User: The target is Dinitrogenase iron-molybdenum cofactor, from Pseudomonadota.

Target sequence: MAVTTVALTMQNKREITEHAGKCRNFLLVRFDRGQEVDRNWVKLSLEETFSQWGAPLPPGLDGIDALITRSAGPGLQLRLAAQKVRALITDISDPEQALGMFHRGELSAPIPSPWSPVIASHEGCGGHDCGCKH

Starting nanobody, numbered sequentially: EVQLVESGGGLVQAGGSLRLSCAASGFTVSKYYMYWYRQAPGKEREWVAAILPLGEIYYADSVKGRFTISRDNSKNTVYLQMNSLKPEDTAVYYCNVDDDDYGDDPFNYWGQGTQVTVSS

A model of the two together, with the target as the first chain:
């Protein structure tokens, strides 16, 4: 049984919010074969947020497949990638709209901010000489 | 006042090594997300390496195995050890700090950069 679990950063419990690293309220939504089957809230203590928690994922967020948020710093994005969690950064504030798009495979990241990192692909580090001379 | 001052750049032959330093003031490096970025002429700035507050370390695929990020908390300094340098590593290298909180009032500062030039 392949259940897909997505977490949404919803600090105000109304809309998808910014600041994923400091977020304490998450809506978890579970899909089975493309159909929502469950949802629940997870509330983190101040010590359990992504920015404070030393383990790869905070308690209650282990096993998620994706995180939908308005913003996440490059450090969190790197951690999520290492855990095979998709970071879906969106300008959509309505959680039902975002969930609908996620379910249909239509949710994509917004245009990166000037300080968002470009996460390197897995293609190998080659020893080839190329580049600029001074 | 928050400052990041990179040093250690220069001209080096392919296969050589350089160690970059990022001396920080106005904040404690171990409390924040510290990054190295680089920008080659005519290219967009690209991320190179990160060290997170609790010690997690990540690298871009293009530098894995050749570059090592580290920090010395007693000197409030972050380093980038660059080994087996290639001409494609030629760029201005920037140190960056943020609190990983992208919102209305982010803590995000950049140094002025240090030039690294790798000749064949």
């Amino acid at each position: 049984m392949a259940v897909t679990t997505v977490a949404l950063t919803m600090q105000n419990k109304r809309e998808i919010t910014e600041h994923a690293g400091k977020c304490r309220n998450f809506l978890l939504v579970r899909f089975d074969r493309g159909q929502e089957v469950d949802r629940n809230w997870v509330k983190l203590s101040l010590e359990e947020t992504f920015s404070q928690w030393g383990a790869p994922l905070p308690p209650g967020l282990d096993g998620i497949d994706a995180l939908i948020t308005r913003s996440a710093g490059p450090g969190l994005q790197l951690r999520l990638a290492a855990q095979k969690v998709r970071a879906l950064i969106t300008d959509i504030s309505d959680p039902e709209q975002a969930l609908g798009m996620f379910h249909r495979g239509e949710l994509s990241a917004p245009i990166p901010s000037p300080w968002s990192p470009v996460i390197a692909s897995h293609e190998g580090c080659g020893g080839h000489d190329c580049g600029c001379k001074h | 006042e928050v400052q990041l001052v990179e040093s250690g750049g220069g001209l080096v032959q392919a296969g050589g090594s350089l160690r970059l330093s990022c001396a920080a003031s106005g904040f404690t490096v171990s409390k924040y997300y510290m990054y190295w970025y680089r920008q080659a002429p005519g290219k967009e700035r690209e991320w190179v390496a990160a060290i997170l507050p609790l010690g997690e370390i990540y690298y871009a695929d293009s530098v894995k195995g050749r570059f090592t990020i580290s920090r010395d908390n007693s000197k409030n300094t972050v380093y980038l050890q660059m080994n087996s340098l290639k001409p494609e590593d030629t760029a201005v290298y920037y140190c960056n700090v943020d609190d990983d909180d992208y919102g209305d009032d982010p803590f995000n500062y950049w140094g002025q950069g240090t030039q690294v030039t790798v000749s064949s």

Advisor: All structures and effects on binding here are computed, and none is measured.

User: What do L52Q and D101S do to the nanobody?

Advisor: They are predicted to be deleterious. In the parent, Leu52 rests on target Gly75, while Asp101 hydrogen-bonds to target His19 and forms a salt bridge with Lys22. Serine cannot supply that charge, but the variant's placement is uncertain, and either replacement could be responsible.

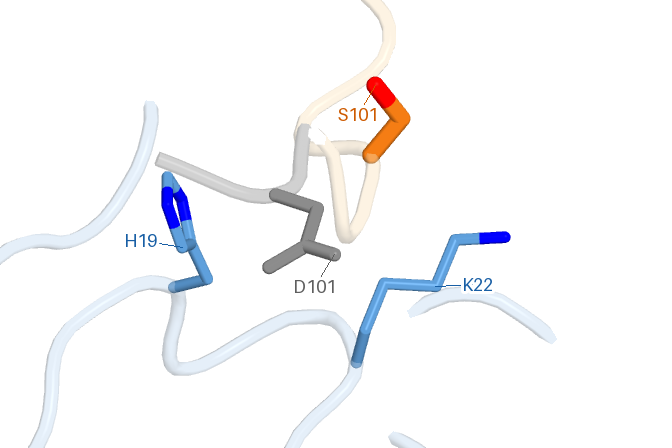
D101S near target His19 and Lys22, with the old side chain gray, the new one orange and target residues blue. Dashes in these pictures mark polar contacts in a single prediction; the discussion ignores those that don't recur across predictions.

User: What about E56M with Y58M?

Advisor: This variant is predicted to bind more weakly. Glu56 pairs with target Arg79, and Tyr58 lies against target Leu78 and Ala82. Methionines offer neither charge nor ring, which may be why no reliable pose emerges.

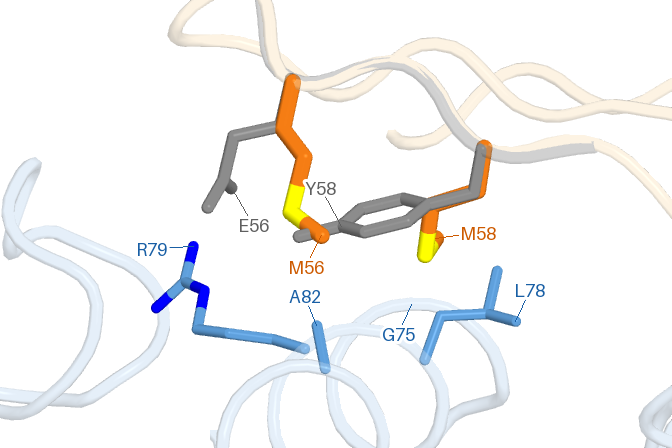
E56M and Y58M overlaid on the parent's pose, near target Leu78, Arg79 and Ala82.

User: And L54K with N108S?

Advisor: The predicted effect is deleterious. Leu54 only grazes target Gln52, Trp53 and Gly54, and Asn108 brushes target Trp115. Such faint contacts do not explain why the variant's position is uncertain.

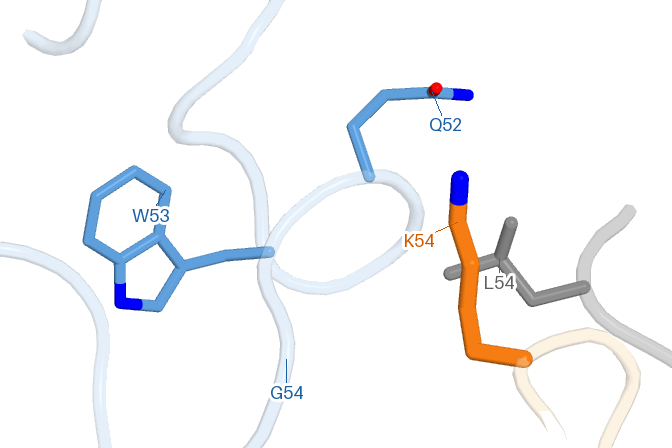
L54K beside target Gln52, Trp53 and Gly54.

User: How do Y33M and E56W fare?

Advisor: Weaker binding is predicted, without a dependable pose. Tyr33 covers target Gly75, whose lack of a side chain may suit a flat ring better than methionine. Tryptophan also cannot reproduce Glu56's salt bridge with target Arg79.

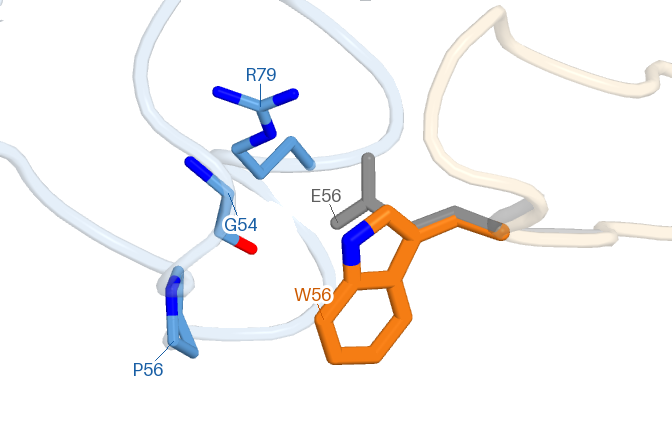
E56W overlaid on the parent's pose, near target Gly54, Pro56 and Arg79.

User: Suppose the trial is Y35R with N108P.

Advisor: That is predicted to be deleterious. Tyr35 sits against target Pro74 and hydrogen-bonds to the Gly75 backbone. Arginine may suit that proline poorly, and Pro108 could constrain CDR3, but the new geometry is unresolved.

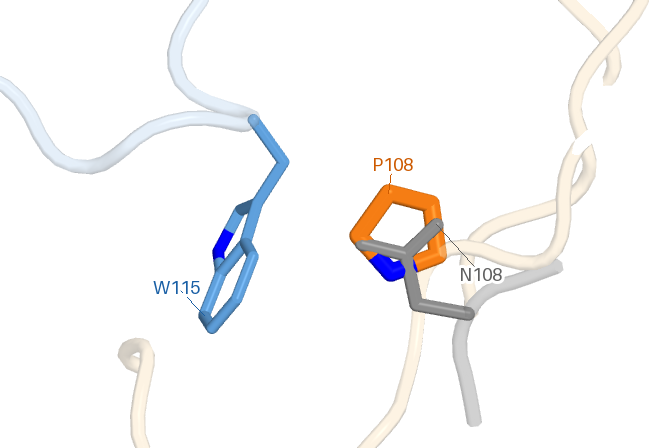
N108P overlaid on the parent's pose, near target Trp115.

User: What happens with L52I and D104M?

Advisor: The nanobody is predicted to bind more weakly, with no clear placement. Methionine removes a like charge near target Glu18, which should help in principle. Isoleucine's earlier branching might fit target Gly75 less well than Leu52, though the effects cannot be separated.

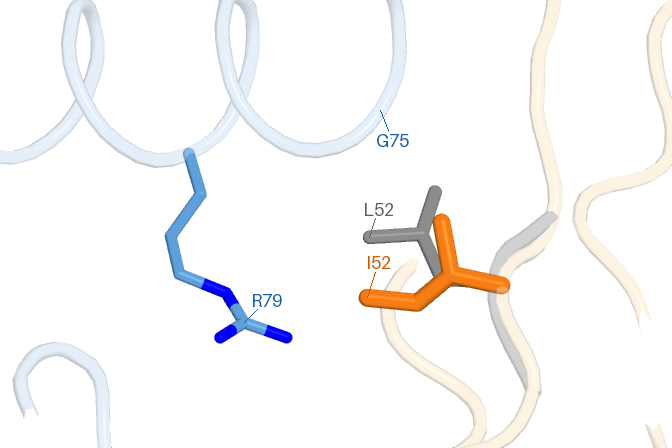
L52I overlaid on the parent's pose, near target Gly75 and Arg79.

User: And Y33F with L54G?

Advisor: These are predicted to be deleterious. Phenylalanine keeps the ring that meets target Gly75 but drops its hydroxyl, while glycine may loosen CDR2. With the variant's pose in doubt, the cause stays open.

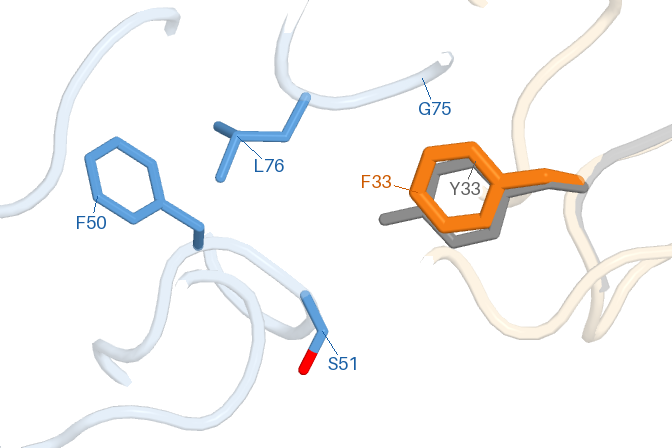
Y33F overlaid on the parent's pose, near target Phe50, Ser51, Gly75 and Leu76.

User: What do Y58F and D100S do?

Advisor: They are predicted to weaken binding, and the complex is poorly defined. Phenylalanine could plausibly still cover target Leu78. Asp100 hydrogen-bonds to the backbone of target Gly75 and Leu76, an arrangement that the shorter serine may not sustain.

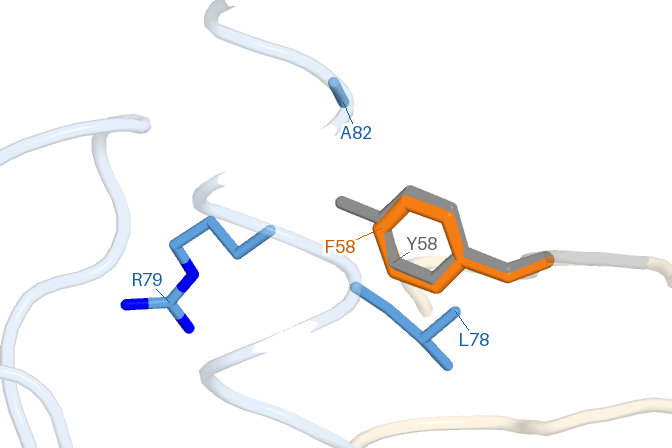
Y58F overlaid on the parent's pose, near target Leu78, Arg79 and Ala82.

User: How about L54F with D101L?

Advisor: The prediction is deleterious, with no trustworthy pose. Phe54 enlarges a marginal contact residue. Leucine resembles Asp101 in shape but lacks the polar group that engages target His19 and Lys22, a plausible cost.

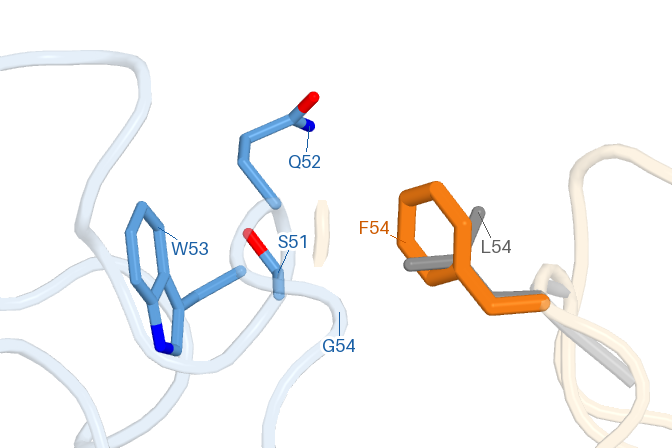
L54F overlaid on the parent's pose, near target Ser51, Gln52, Trp53 and Gly54.

User: And D101S paired with G103P?

Advisor: This pair is predicted to bind more weakly. Serine removes the charge facing target Lys22, and proline restricts the loop where Gly103 skims target Glu18 and His19. Either could account for the uncertain placement.

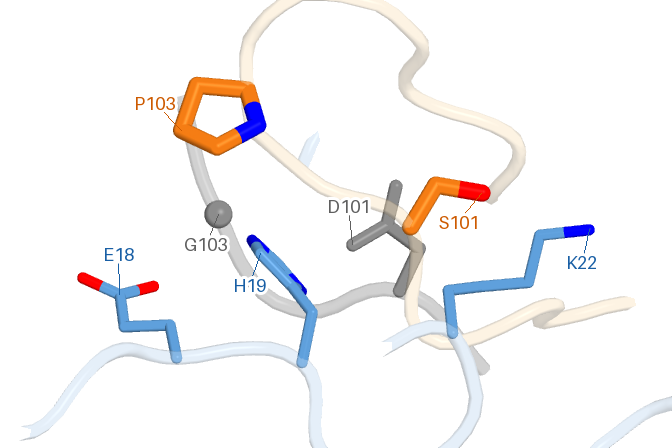
D101S and G103P near target Glu18, His19 and Lys22.

User: What about Y33H with D104E?

Advisor: Together they are predicted to be beneficial, and this variant becomes the parent. The pose shifts, with His33 resting on target Gly75 as tyrosine did. Asp104 lay near target Glu18, whereas Glu104 has no consistent partner. Relief of repulsion may contribute, although neither replacement is isolated.

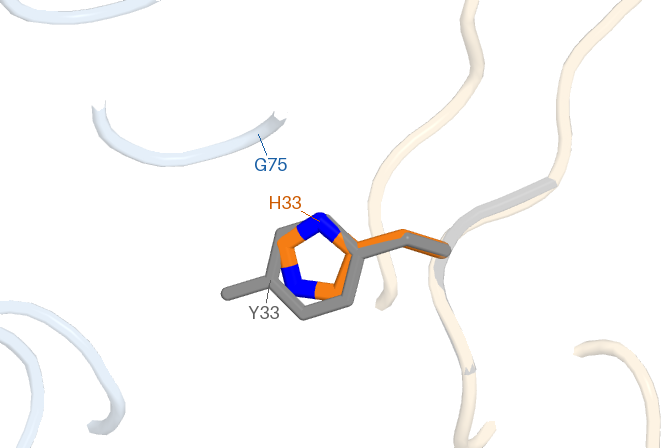
Y33H at target Gly75, with the old binder overlaid on the new pose.

User: How do Y102T and P106V compare with that parent?

Advisor: They are predicted to be strongly deleterious. Tyr102 now lies against target Gly73 and Pro74, a surface threonine would cover less fully. Pro106 has no stable contact but may shape CDR3. The variant cannot be placed reliably.

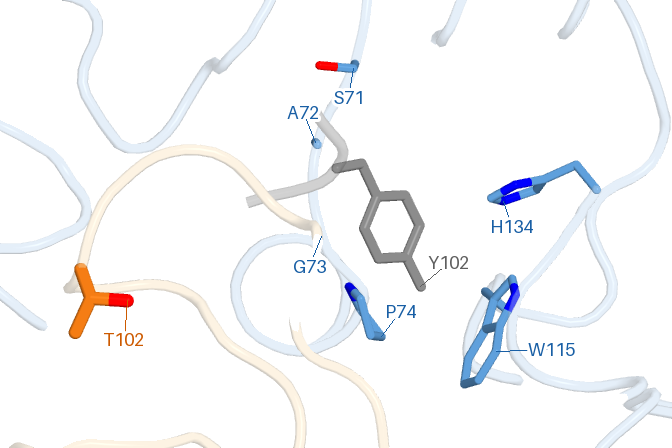
Y102T overlaid on the parent's pose, near target Ser71, Gly73, Pro74 and Trp115.

User: And L52E with E56T?

Advisor: Much weaker binding is predicted, with an unresolved pose. Glutamate puts charge where Leu52 meets target Gly75. Threonine removes the carboxylate with which Glu56 engages target Arg79 and the Ala55 backbone. An acid at nearby position 52 apparently does not compensate.

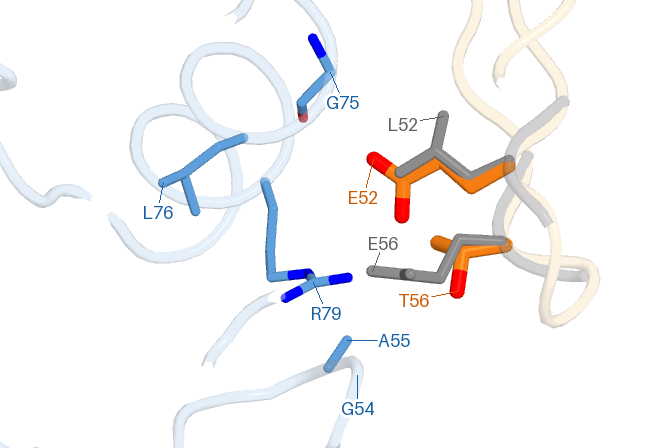
L52E and E56T overlaid on the parent's pose, near target Ala55, Gly75 and Arg79.

User: What do Y35W and D98N do?

Advisor: The variant is predicted to bind more tightly, so both are carried forward. In a shifted pose, Trp35 gives up tyrosine's hydrogen bond to target Gly75 but spans target Pro74 and Leu78. Asn98 loses aspartate's contact with Pro74. Broader nonpolar packing may explain the gain, though the credit belongs to the pair.

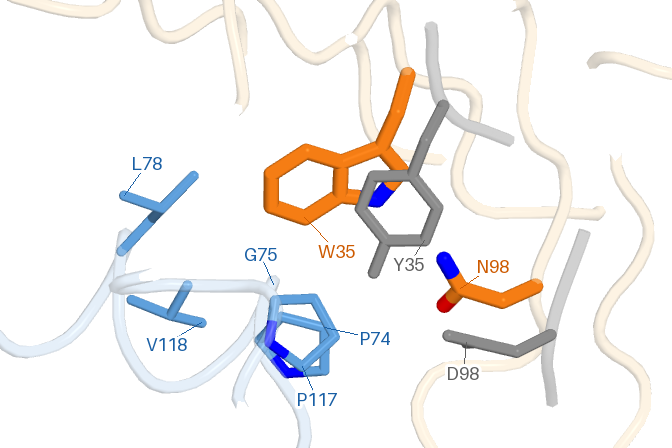
Y35W and D98N near target Pro74, Gly75 and Leu78.

User: What about W35G with L54H?

Advisor: That is predicted to be highly deleterious. Gly35 loses the packing on target Pro74 and Leu78. As the pose moves, His54 adds a hydrogen bond to the target's Gln52 backbone, and Asp100 settles against target Leu76. These additions seem unable to offset the missing ring.

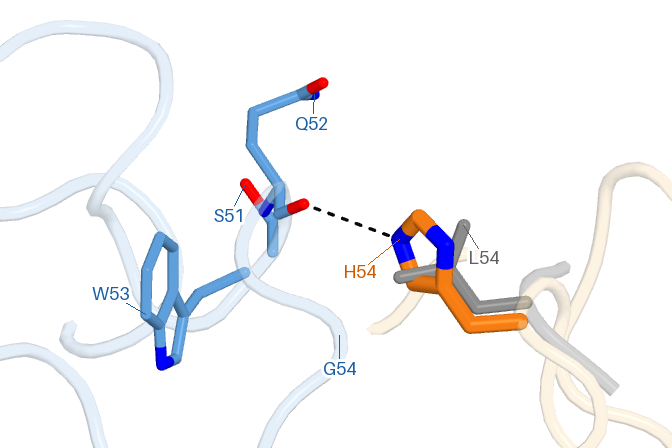
L54H beside target Ser51, Gln52, Trp53 and Gly54.

User: And E56Q with D101Q?

Advisor: They are predicted to bind far more weakly, with no convincing pose. Glutamines can hydrogen-bond but cannot form the parent's salt bridges, Glu56 to target Arg79 and Asp101 to target Lys22. This suggests that charge matters at one or both positions.

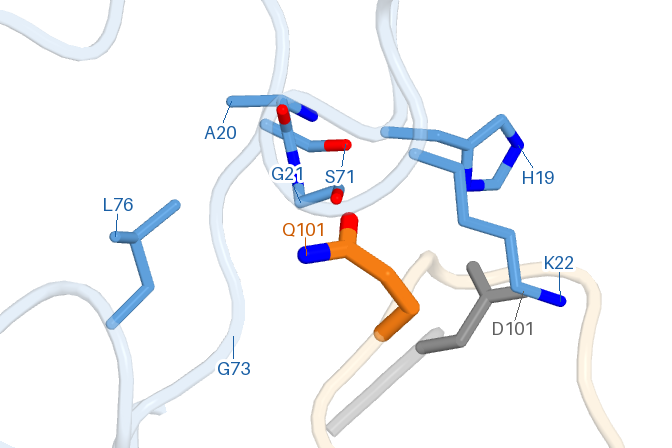
D101Q overlaid on the parent's pose, near target His19, Lys22 and Ser71.

User: How do Y102Q and N108S fare?

Advisor: They are predicted to be beneficial and give the new parent. Tyr102 packed against target Gly73, Pro74 and Pro117. In a shifted pose, Gln102 instead hydrogen-bonds to target Ser51 and, through its backbone, to Lys22. Asp101 trades its Lys22 salt bridge for hydrogen bonds to target Ser71 and, through its backbone, His19. Ser108 remains peripheral, so this polar network is the likelier explanation.

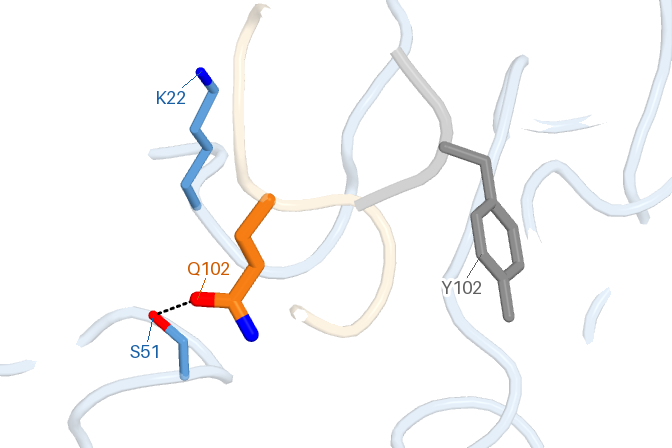
Y102Q near target Lys22 and Ser51, with the old binder overlaid on the new pose.

User: What happens with L54F and Q102Y?

Advisor: Binding is predicted to be weaker, so the parent stays. Phe54 lies against target Gln52, Trp53 and Gly54, and Tyr102 returns to target Gly73 and Pro74. The pose shifts, and Asp101 regains its salt bridge but loses its newer hydrogen bonds. This supports a role for Gln102, although Phe54 may share the cost.

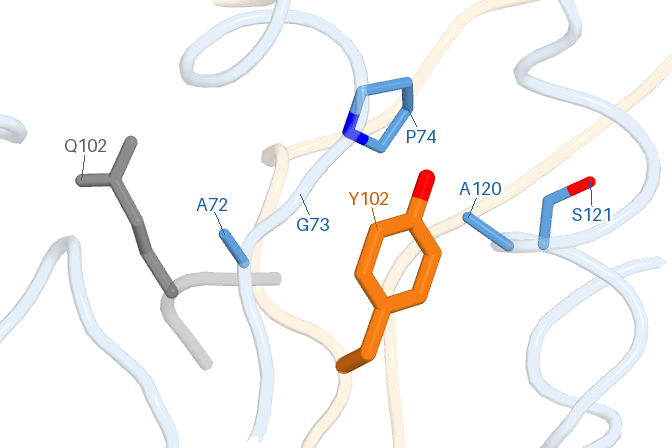
Q102Y near target Ala72, Gly73 and Pro74, with the old binder overlaid on the new pose.

User: Which design is best overall, and what does this target want?

Advisor: The best carries Y33H, Y35W, D98N, Y102Q, D104E and N108S. It has a confidently modelled interface and is predicted to bind much more tightly than the start.

Final sequence: EVQLVESGGGLVQAGGSLRLSCAASGFTVSKYHMWWYRQAPGKEREWVAAILPLGEIYYADSVKGRFTISRDNSKNTVYLQMNSLKPEDTAVYYCNVNDDDQGEDPFSYWGQGTQVTVSS

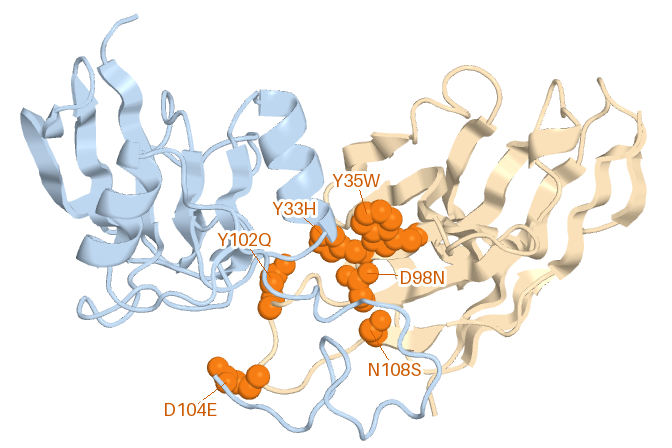
The final complex, with the target pale blue, the binder pale orange and side chains that differ from the start as orange spheres.

The predictions favor aromatic and nonpolar cover for the target helix running from Pro74 through Arg79. Binder Trp35 spans Pro74 and Leu78, Trp47 and Tyr58 also meet Leu78, and Leu52 rests on Gly75.

Around that patch they favor acids: binder Glu56 for target Arg79, Asp100 for the Gly75 and Leu76 backbone, Asp101 for His19 and Ser71, and Glu104, which pairs with Lys22 in the final pose. At binder position 102, glutamine reaching target Ser51 appears preferable to a ring.

They argue against removing the ring at binder position 35, neutralizing 56, 100 or 101, or replacing Leu52. Extra contacts at 54 bring no predicted net gain in these variants. Because every trial changes two residues, each single-position preference remains an inference.